# Nanobody substitutions at a helical site on a phage family protein

A threonine on one helix of the target, a phage family protein, sits in the middle of the site, ringed by leucines from the starting nanobody.

Target sequence: MLDNLEKARQEKNISLVSMATVLGVKYQTLREKINGTSEFKFKEALIIQEEFFPEYEIKFLFKK

Starting nanobody: QVQLVETGGGLVQAGGSLRLSCAASGNISDLFLMGWYRQAPGKQRELVAAILRSGGTLYADSVQGRFTISRDNAKNAVYLQMNSLTPEDTAVYFCNAERQLSRRTGRFEDYWGQGTQVTVSS

Co-folded model of the target and the binder:
Amino acid sequence: MLDNLEKARQEKNISLVSMATVLGVKYQTLREKINGTSEFKFKEALIIQEEFFPEYEIKFLFKK
Amino acid sequence: QVQLVETGGGLVQAGGSLRLSCAASGNISDLFLMGWYRQAPGKQRELVAAILRSGGTLYADSVQGRFTISRDNAKNAVYLQMNSLTPEDTAVYFCNAERQLSRRTGRFEDYWGQGTQVTVSS
């Protein structure tokens, strides 16, 4: 579980559909990456940080 | 402040087509995402399709290849072309929009239409 990412997402009321659509992945694939069942690619983490969380550091958001 | 109005629902024979439209009104310069969800009786609301302001799309597996989402950013409208309809597509279809309240660091808000009935007879 990426706890910092999930907390930040909930604080900003960002939908999982929005994140999945921006990344071009299926909704279930995104849930698996957030809960730690699979990993984000570095490019995906950069896209998420730039699009949704420019005020956060990427290493904070994706810390396991 | 954002109001969504769906049109285009109705009754259609299996194999037929239908086009849903949804227009957003109000103070709406910032719609990040627009989309369609559906809810059949006794089932949970599920995503059908979503489209970013930039044009990227996401479809549910059950509609991939049969439905096409599009949007007109100048009109703040979203459309769903539904082809090859089956009775399993029968549901109330809801328009959805998401907006970021400030430019990059703000929270998001989501908005919903009242829904339009789509009924596909066999």
């Amino acid at each position: 579980m990426l706890d910092n990412l999930e907390k930040a997402r909930q604080e900003k009321n960002i939908s999982l559909v929005s994140m999945a659509t921006v990344l071009g992945v299926k909704y279930q694939t995104l849930r698996e990456k957030i809960n730690g069942t699979s990993e984000f690619k570095f490019k995906e983490a950069l896209i998420i940080q730039e699009e949704f969380f420019p005020e956060y550091e990427i290493k904070f958001l994706f810390k396991k | 402040q954002v109001q969504l109005v769906e049109t285009g629902g109705g009754l259609v024979q299996a194999g037929g087509s239908l086009r849903l439209s949804c227009a957003a009104s109000g103070n709406i310069s910032d719609l990040f995402l627009m989309g369609w969800y559906r809810q059949a009786p006794g089932k949970q609301r599920e995503l059908v399709a979503a489209i970013l302001r930039s044009g990227g799309t996401l479809y549910a597996d059950s509609v991939q290849g049969r439905f096409t989402i599009s949007r007109d950013n100048a009109k703040n409208a979203v459309y769903l072309q539904m082809n090859s309809l089956t009775p399993e597509d029968t549901a109330v279809y809801f328009c959805n929009a998401e907006r970021q309240l400030s430019r990059r660091t703000g929270r998001f808000e989501d908005y919903w239409g009242q829904g339009t009935q789509v009924t596909v007879s066999s």

Nothing here is measured: every structure and outcome is a computed prediction. Residues are numbered sequentially along each chain, not by an antibody scheme, and all substitutions are in the binder.

## 1. p.Leu33Asp/p.Glu98Phe/p.Phe108Trp

CDR1 Leu33 rests on target Ser18 and Thr21. In CDR3, Glu98 hydrogen-bonds to target Ser15 and Ser18, while Phe108 lies against target Ile14 and Phe52. The variant is far inferior by the score, so the starting nanobody remains the working design. No reliable pose emerges, perhaps because packing and polar contacts are disturbed together.

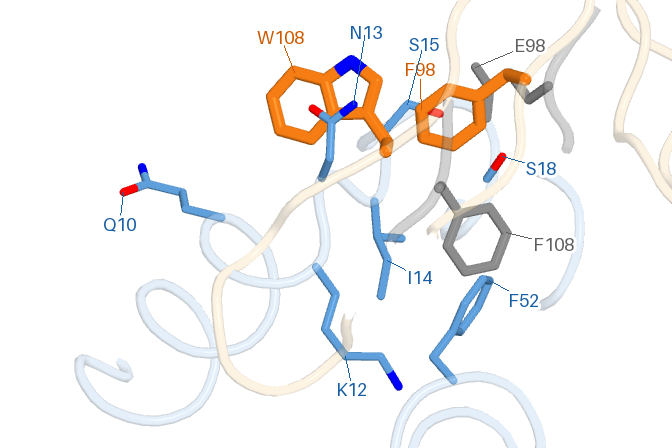
The p.Glu98Phe/p.Phe108Trp substitutions overlaid on the earlier pose near target Ser15, Ser18 and Phe52, with old side chains gray, new ones orange and target residues blue. Each close-up shows one of several predicted models, with close polar atoms joined by dashes; the discussion ignores those that don't recur across predictions.

## 2. p.Leu52Thr/p.Leu58Glu

Both CDR2 leucines touch target Thr21, with Leu52 also reaching Val22 and Leu58 reaching Ala20. The pair is predicted to diminish binding sharply. The binder cannot be placed confidently; reduced nonpolar cover over the helix is a possible cause.

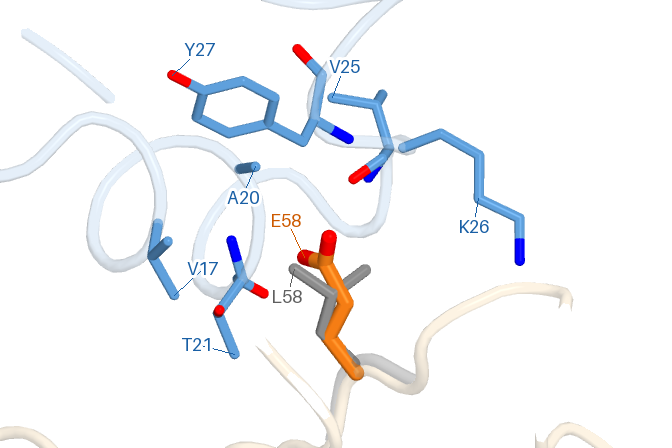
The p.Leu58Glu substitution overlaid on the earlier pose, beside target Ala20 and Thr21.

## 3. p.Ser54Arg/p.Leu58Asn

In CDR2, Ser54 has no lasting partner, and Leu58 leans on target Ala20 and Thr21. The modelled interface improves, and this becomes the working design. Asn58 stays against target Thr21 and hydrogen-bonds to it and to the Val25 backbone, while the backbone of binder Tyr59 now bonds to target Lys26. Arg54 makes no consistent contact, so the polar network is the likelier, though unisolated, cause.

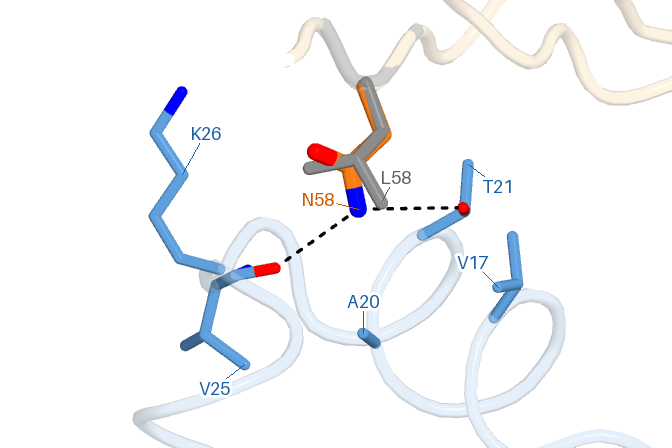
The p.Leu58Asn substitution with target Thr21, Val25 and Lys26.

## 4. p.Gly55Asn/p.Leu101Ser

Neither CDR2 Gly55 nor CDR3 Leu101 steadily engages the target. The combination is predicted to be harmful and is dropped. The replacements also lack partners, and binder Thr105 leaves target Glu55. Direct contacts do not explain this result.

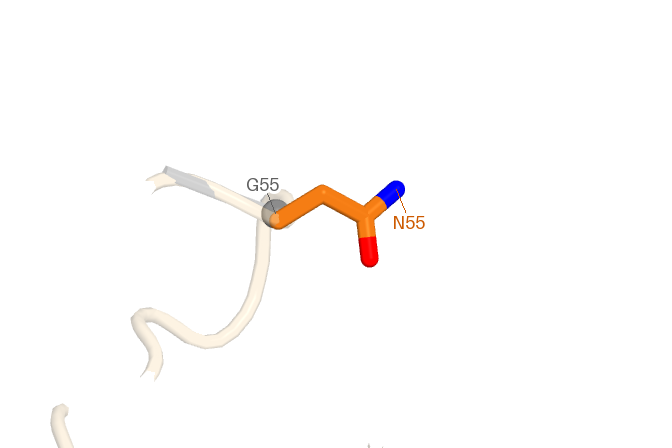
The p.Gly55Asn substitution, with no target residue close enough to draw.

## 5. p.Leu52Thr/p.Asn58Leu

Leu52 covers target Thr21 and Val22; Asn58 bonds to Thr21 and the Val25 backbone. The modelled interface deteriorates badly. Thr52 keeps the same neighbours, but Leu58 only rests on Thr21, and the bonds from binder Tyr59 to target Lys26 and binder Glu98 to target Ser18 disappear. Losing the polar network probably contributes, as may the smaller residue at 52.

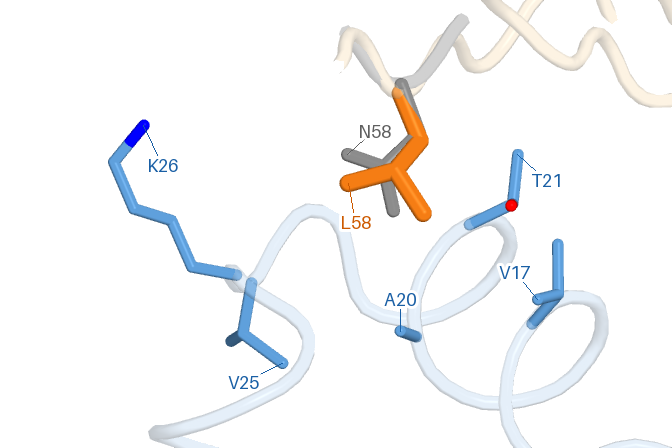
The p.Asn58Leu substitution beside target Thr21 and Val25.

## 6. p.Leu52Thr/p.Arg104Phe

Leu52 sits on target Thr21 and Val22, and CDR3 Arg104 on target Pro54. By the score, this variant is greatly inferior. The Phe104 backbone bonds to target Lys12, and Thr52 retains its partners, but binder Asn58 loses its Thr21 hydrogen bond. Threonine may fill leucine's space poorly, although it is never tested alone.

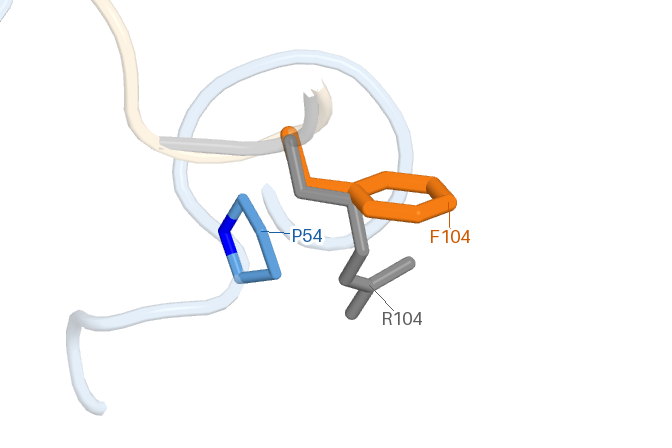
The p.Arg104Phe substitution next to target Pro54.

## 7. p.Met34Val/p.Arg53Ser

CDR1 Met34 and CDR2 Arg53 have no stable target contacts. Together the substitutions are predicted to boost binding, and both enter the working design. Neither new residue engages the target, but binder Leu33 now also reaches target Val17. A subtle resettling of the loops may be responsible.

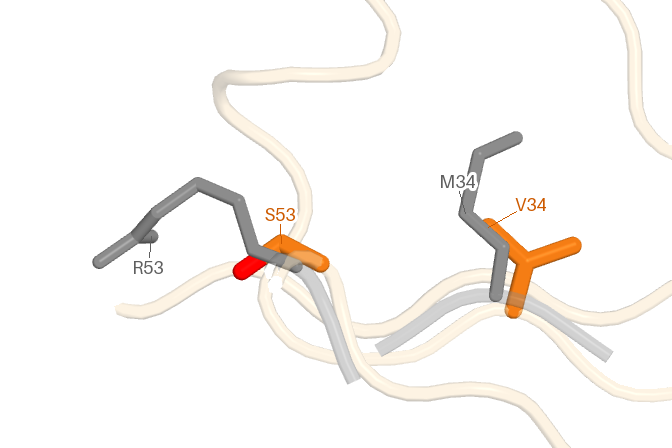
The p.Met34Val/p.Arg53Ser substitutions, with no target residue near enough to show.

## 8. p.Leu33Phe/p.Glu98Ala

Leu33 nestles among target Val17, Ser18 and Thr21, while Glu98 bonds to Ser15 and Ser18. Predicted binding diminishes steeply, with no dependable pose. Alanine cannot accept the serines' hydrogen bonds through its side chain, and phenylalanine may fit the helix poorly.

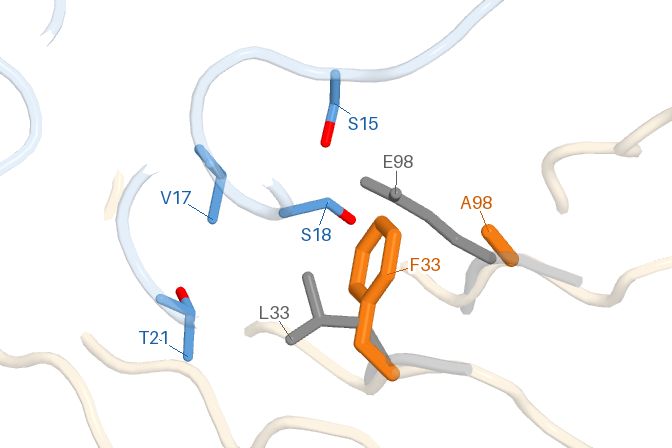
The p.Leu33Phe/p.Glu98Ala substitutions overlaid on the earlier pose near target Ser15, Val17, Ser18 and Thr21.

## 9. p.Leu52Pro/p.Asn58Val/p.Tyr59Trp

Leu52 and Asn58 both meet target Thr21, and the Tyr59 backbone bonds to target Lys26. This set is predicted to be very harmful. The binder's placement becomes uncertain. Proline may distort CDR2, and valine lacks asparagine's hydrogen-bonding amide.

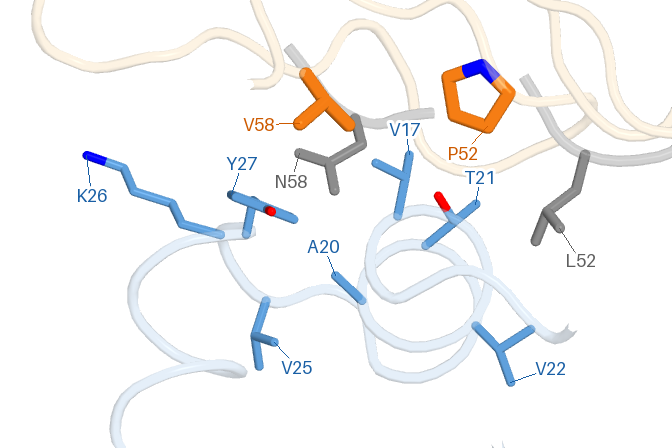
The p.Leu52Pro/p.Asn58Val substitutions with target Thr21, Val22 and Val25.

## 10. p.Tyr59Ile/p.Arg107Tyr

Tyr59 holds target Lys26 through its backbone; CDR3 Arg107 bonds to the target Glu11 backbone and lies along Lys12. The result is inferior by the score. Ile59 keeps the backbone bond, Tyr107 still engages Glu11 and Lys12, and binder Thr105 gains a backbone bond to Lys12. These contacts leave the decline unexplained.

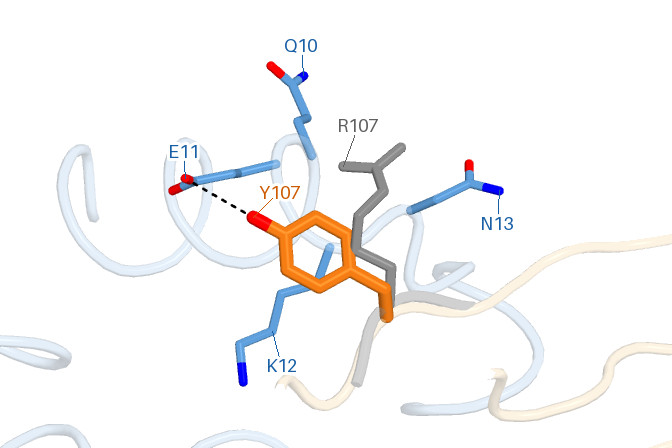
The p.Arg107Tyr substitution beside target Glu11 and Lys12.

## 11. p.Val34Met/p.Leu52Ser

Val34 has no regular target partner, whereas Leu52 covers target Thr21 and Val22. The modelled interface deteriorates severely. Ser52 only grazes Thr21, binder Asn58 loses its hydrogen bond there, and binder Phe32 parts from target Glu51. Lost bulk at 52 is a plausible cause, though restoring Met34, still without contacts, may contribute.

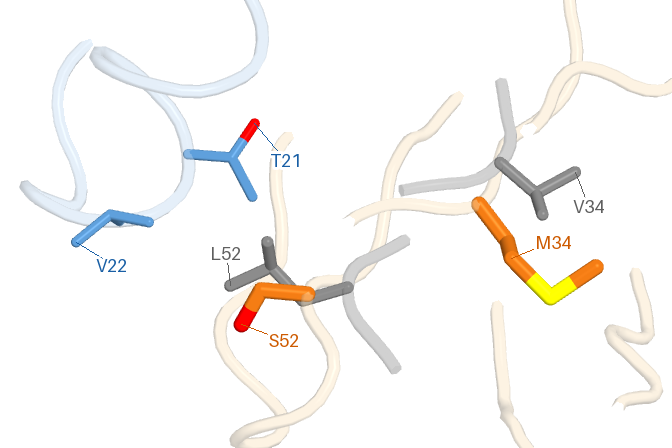
The p.Val34Met/p.Leu52Ser substitutions with target Thr21 and Val22.

## 12. p.Leu33Phe/p.Asn58Arg

Leu33 contacts target Val17, Ser18 and Thr21, and Asn58 bridges Thr21 and the Val25 backbone. The pair is predicted to be strongly harmful. No trustworthy pose results; the larger side chains may crowd the helix.

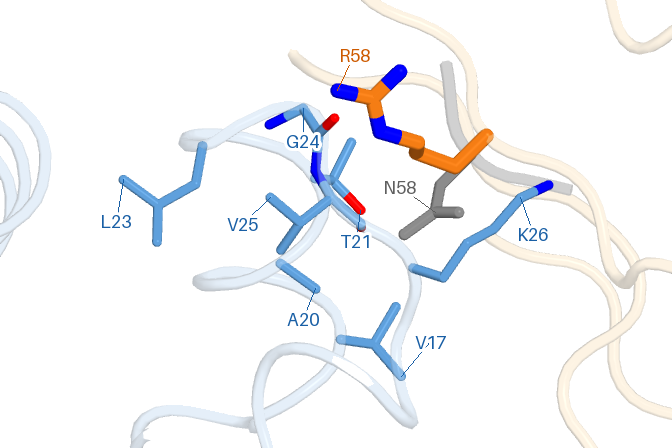
The p.Asn58Arg substitution overlaid on the earlier pose near target Thr21, Val25 and Lys26.

## 13. p.Gln100Arg/p.Thr105Gly/p.Asp110Ser

Within CDR3, Gln100 lacks a steady partner, Thr105 rests on target Glu55, and Asp110 brushes target Asn13. This variant is superior by the score and becomes the working design. Arg100 forms a salt bridge with target Glu51 and bonds to its backbone. The Gly105 backbone bonds to target Lys12, while Ser110 still skims Asn13. A more positive loop probably suits this acidic patch, but the contributions cannot be separated.

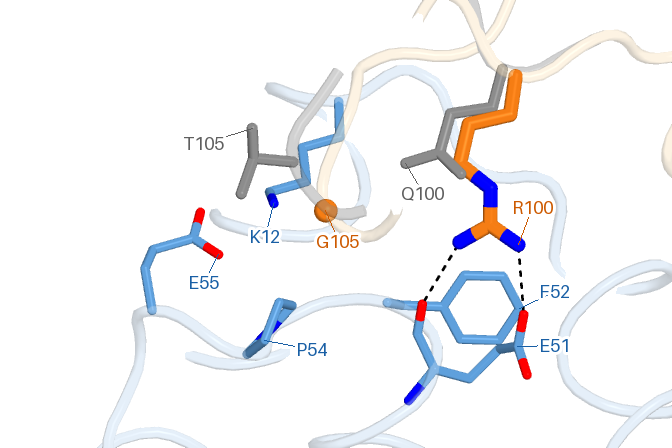
The p.Gln100Arg/p.Thr105Gly substitutions with target Lys12, Glu51 and Glu55.

## 14. p.Tyr59His/p.Phe108Leu

The Tyr59 backbone bonds to target Lys26, and the Phe108 ring meets target Ile14 and Phe52. Binding is predicted to diminish. Backbone bonds survive at both positions, and binder Gly105 gains one to target Glu51. However, Leu108 misses Phe52 and binder Glu98 loses target Ser18, suggesting that the ring's reach matters.

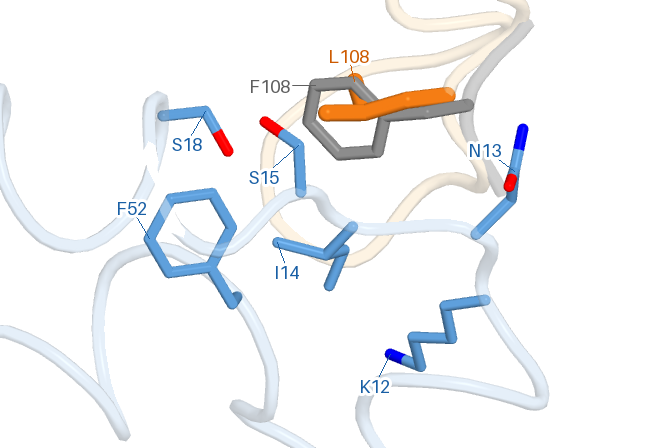
The p.Phe108Leu substitution near target Ile14 and Phe52.

## 15. p.Leu33Phe/p.Arg104Asn/p.Gly105Ser

Leu33 touches target Val17, Ser18 and Thr21. Arg104 stretches across target Glu50, Glu51 and Pro54, and Gly105 bonds to target Lys12. The score puts this variant far below the working design. Phe33 misses Thr21, Asn104 disengages, Ser105 scarcely reaches Lys12, and binder Arg107 no longer lies along that lysine. Weakening CDR1 and CDR3 contacts together likely explains the drop.

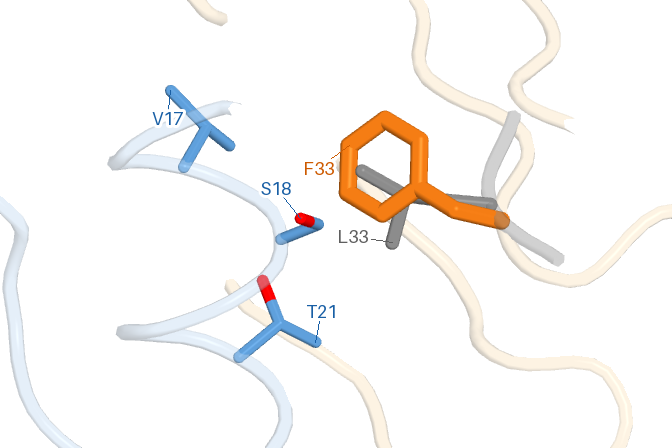
The p.Leu33Phe substitution with target Val17, Ser18 and Thr21.

## 16. p.Phe32Asp/p.Gly105Arg

CDR1 Phe32 sits among target Ser18, Val22, Glu51 and Phe52, while Gly105 bonds to target Lys12. The modelled interface deteriorates. Asp32 finds no lasting partner, and Arg105 rests on target Glu55 instead of bonding to Lys12. Binder Arg54 loses a salt bridge it has acquired with target Glu51, and binder Glu98 loses Ser18. Aspartate probably suits this partly nonpolar, partly acidic spot poorly.

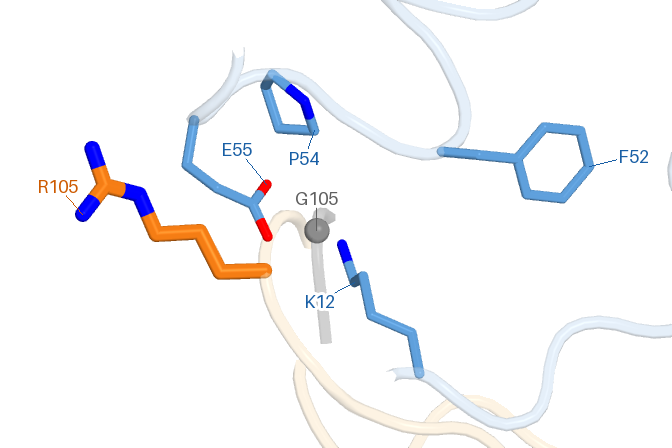
The p.Gly105Arg substitution near target Lys12 and Glu55.

## The resulting design

The best design is variant 13, far superior to the start by the score, with a confidently predicted interface. It carries p.Met34Val/p.Arg53Ser/p.Ser54Arg/p.Leu58Asn/p.Gln100Arg/p.Thr105Gly/p.Asp110Ser.

Final sequence: QVQLVETGGGLVQAGGSLRLSCAASGNISDLFLVGWYRQAPGKQRELVAAILSRGGTNYADSVQGRFTISRDNAKNAVYLQMNSLTPEDTAVYFCNAERRLSRRGGRFESYWGQGTQVTVSS

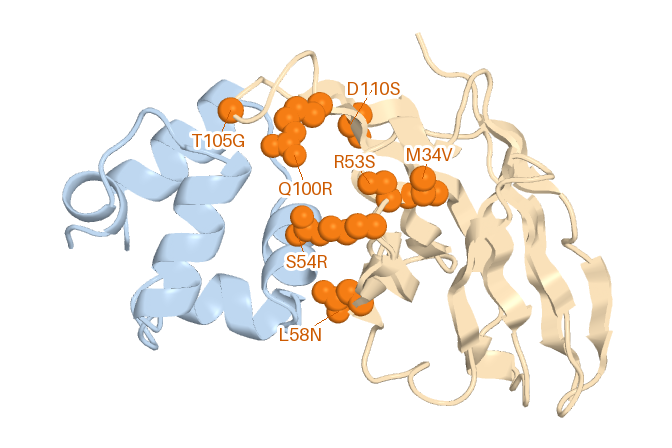
The whole final complex, with the target pale blue, the binder pale orange and side chains that differ from the start as orange spheres.

## What the target wants

The predictions favor nonpolar cover for the target helix from Val17 to Val22, supplied by binder Phe32, Leu33, Leu47 and Leu52, with aromatic Phe108 against target Ile14 and Phe52. Around that core they favor polar partners: binder Glu98 for target Ser15 and Ser18, Asn58 for target Thr21 and the Val25 backbone, and Asp61 for target Lys26. Binder arginines at 54, 100 and 104 face the target's acidic Glu50 and Glu51, while the backbones of Gly105 and Phe108 hold target Lys12.

Because substitutions always come in groups, individual effects remain inferences. The predictions disfavor variants that shrink Leu52, put phenylalanine or aspartate at 33, replace Phe32 or Phe108, or remove the hydrogen-bonding side chains of Asn58 and Glu98.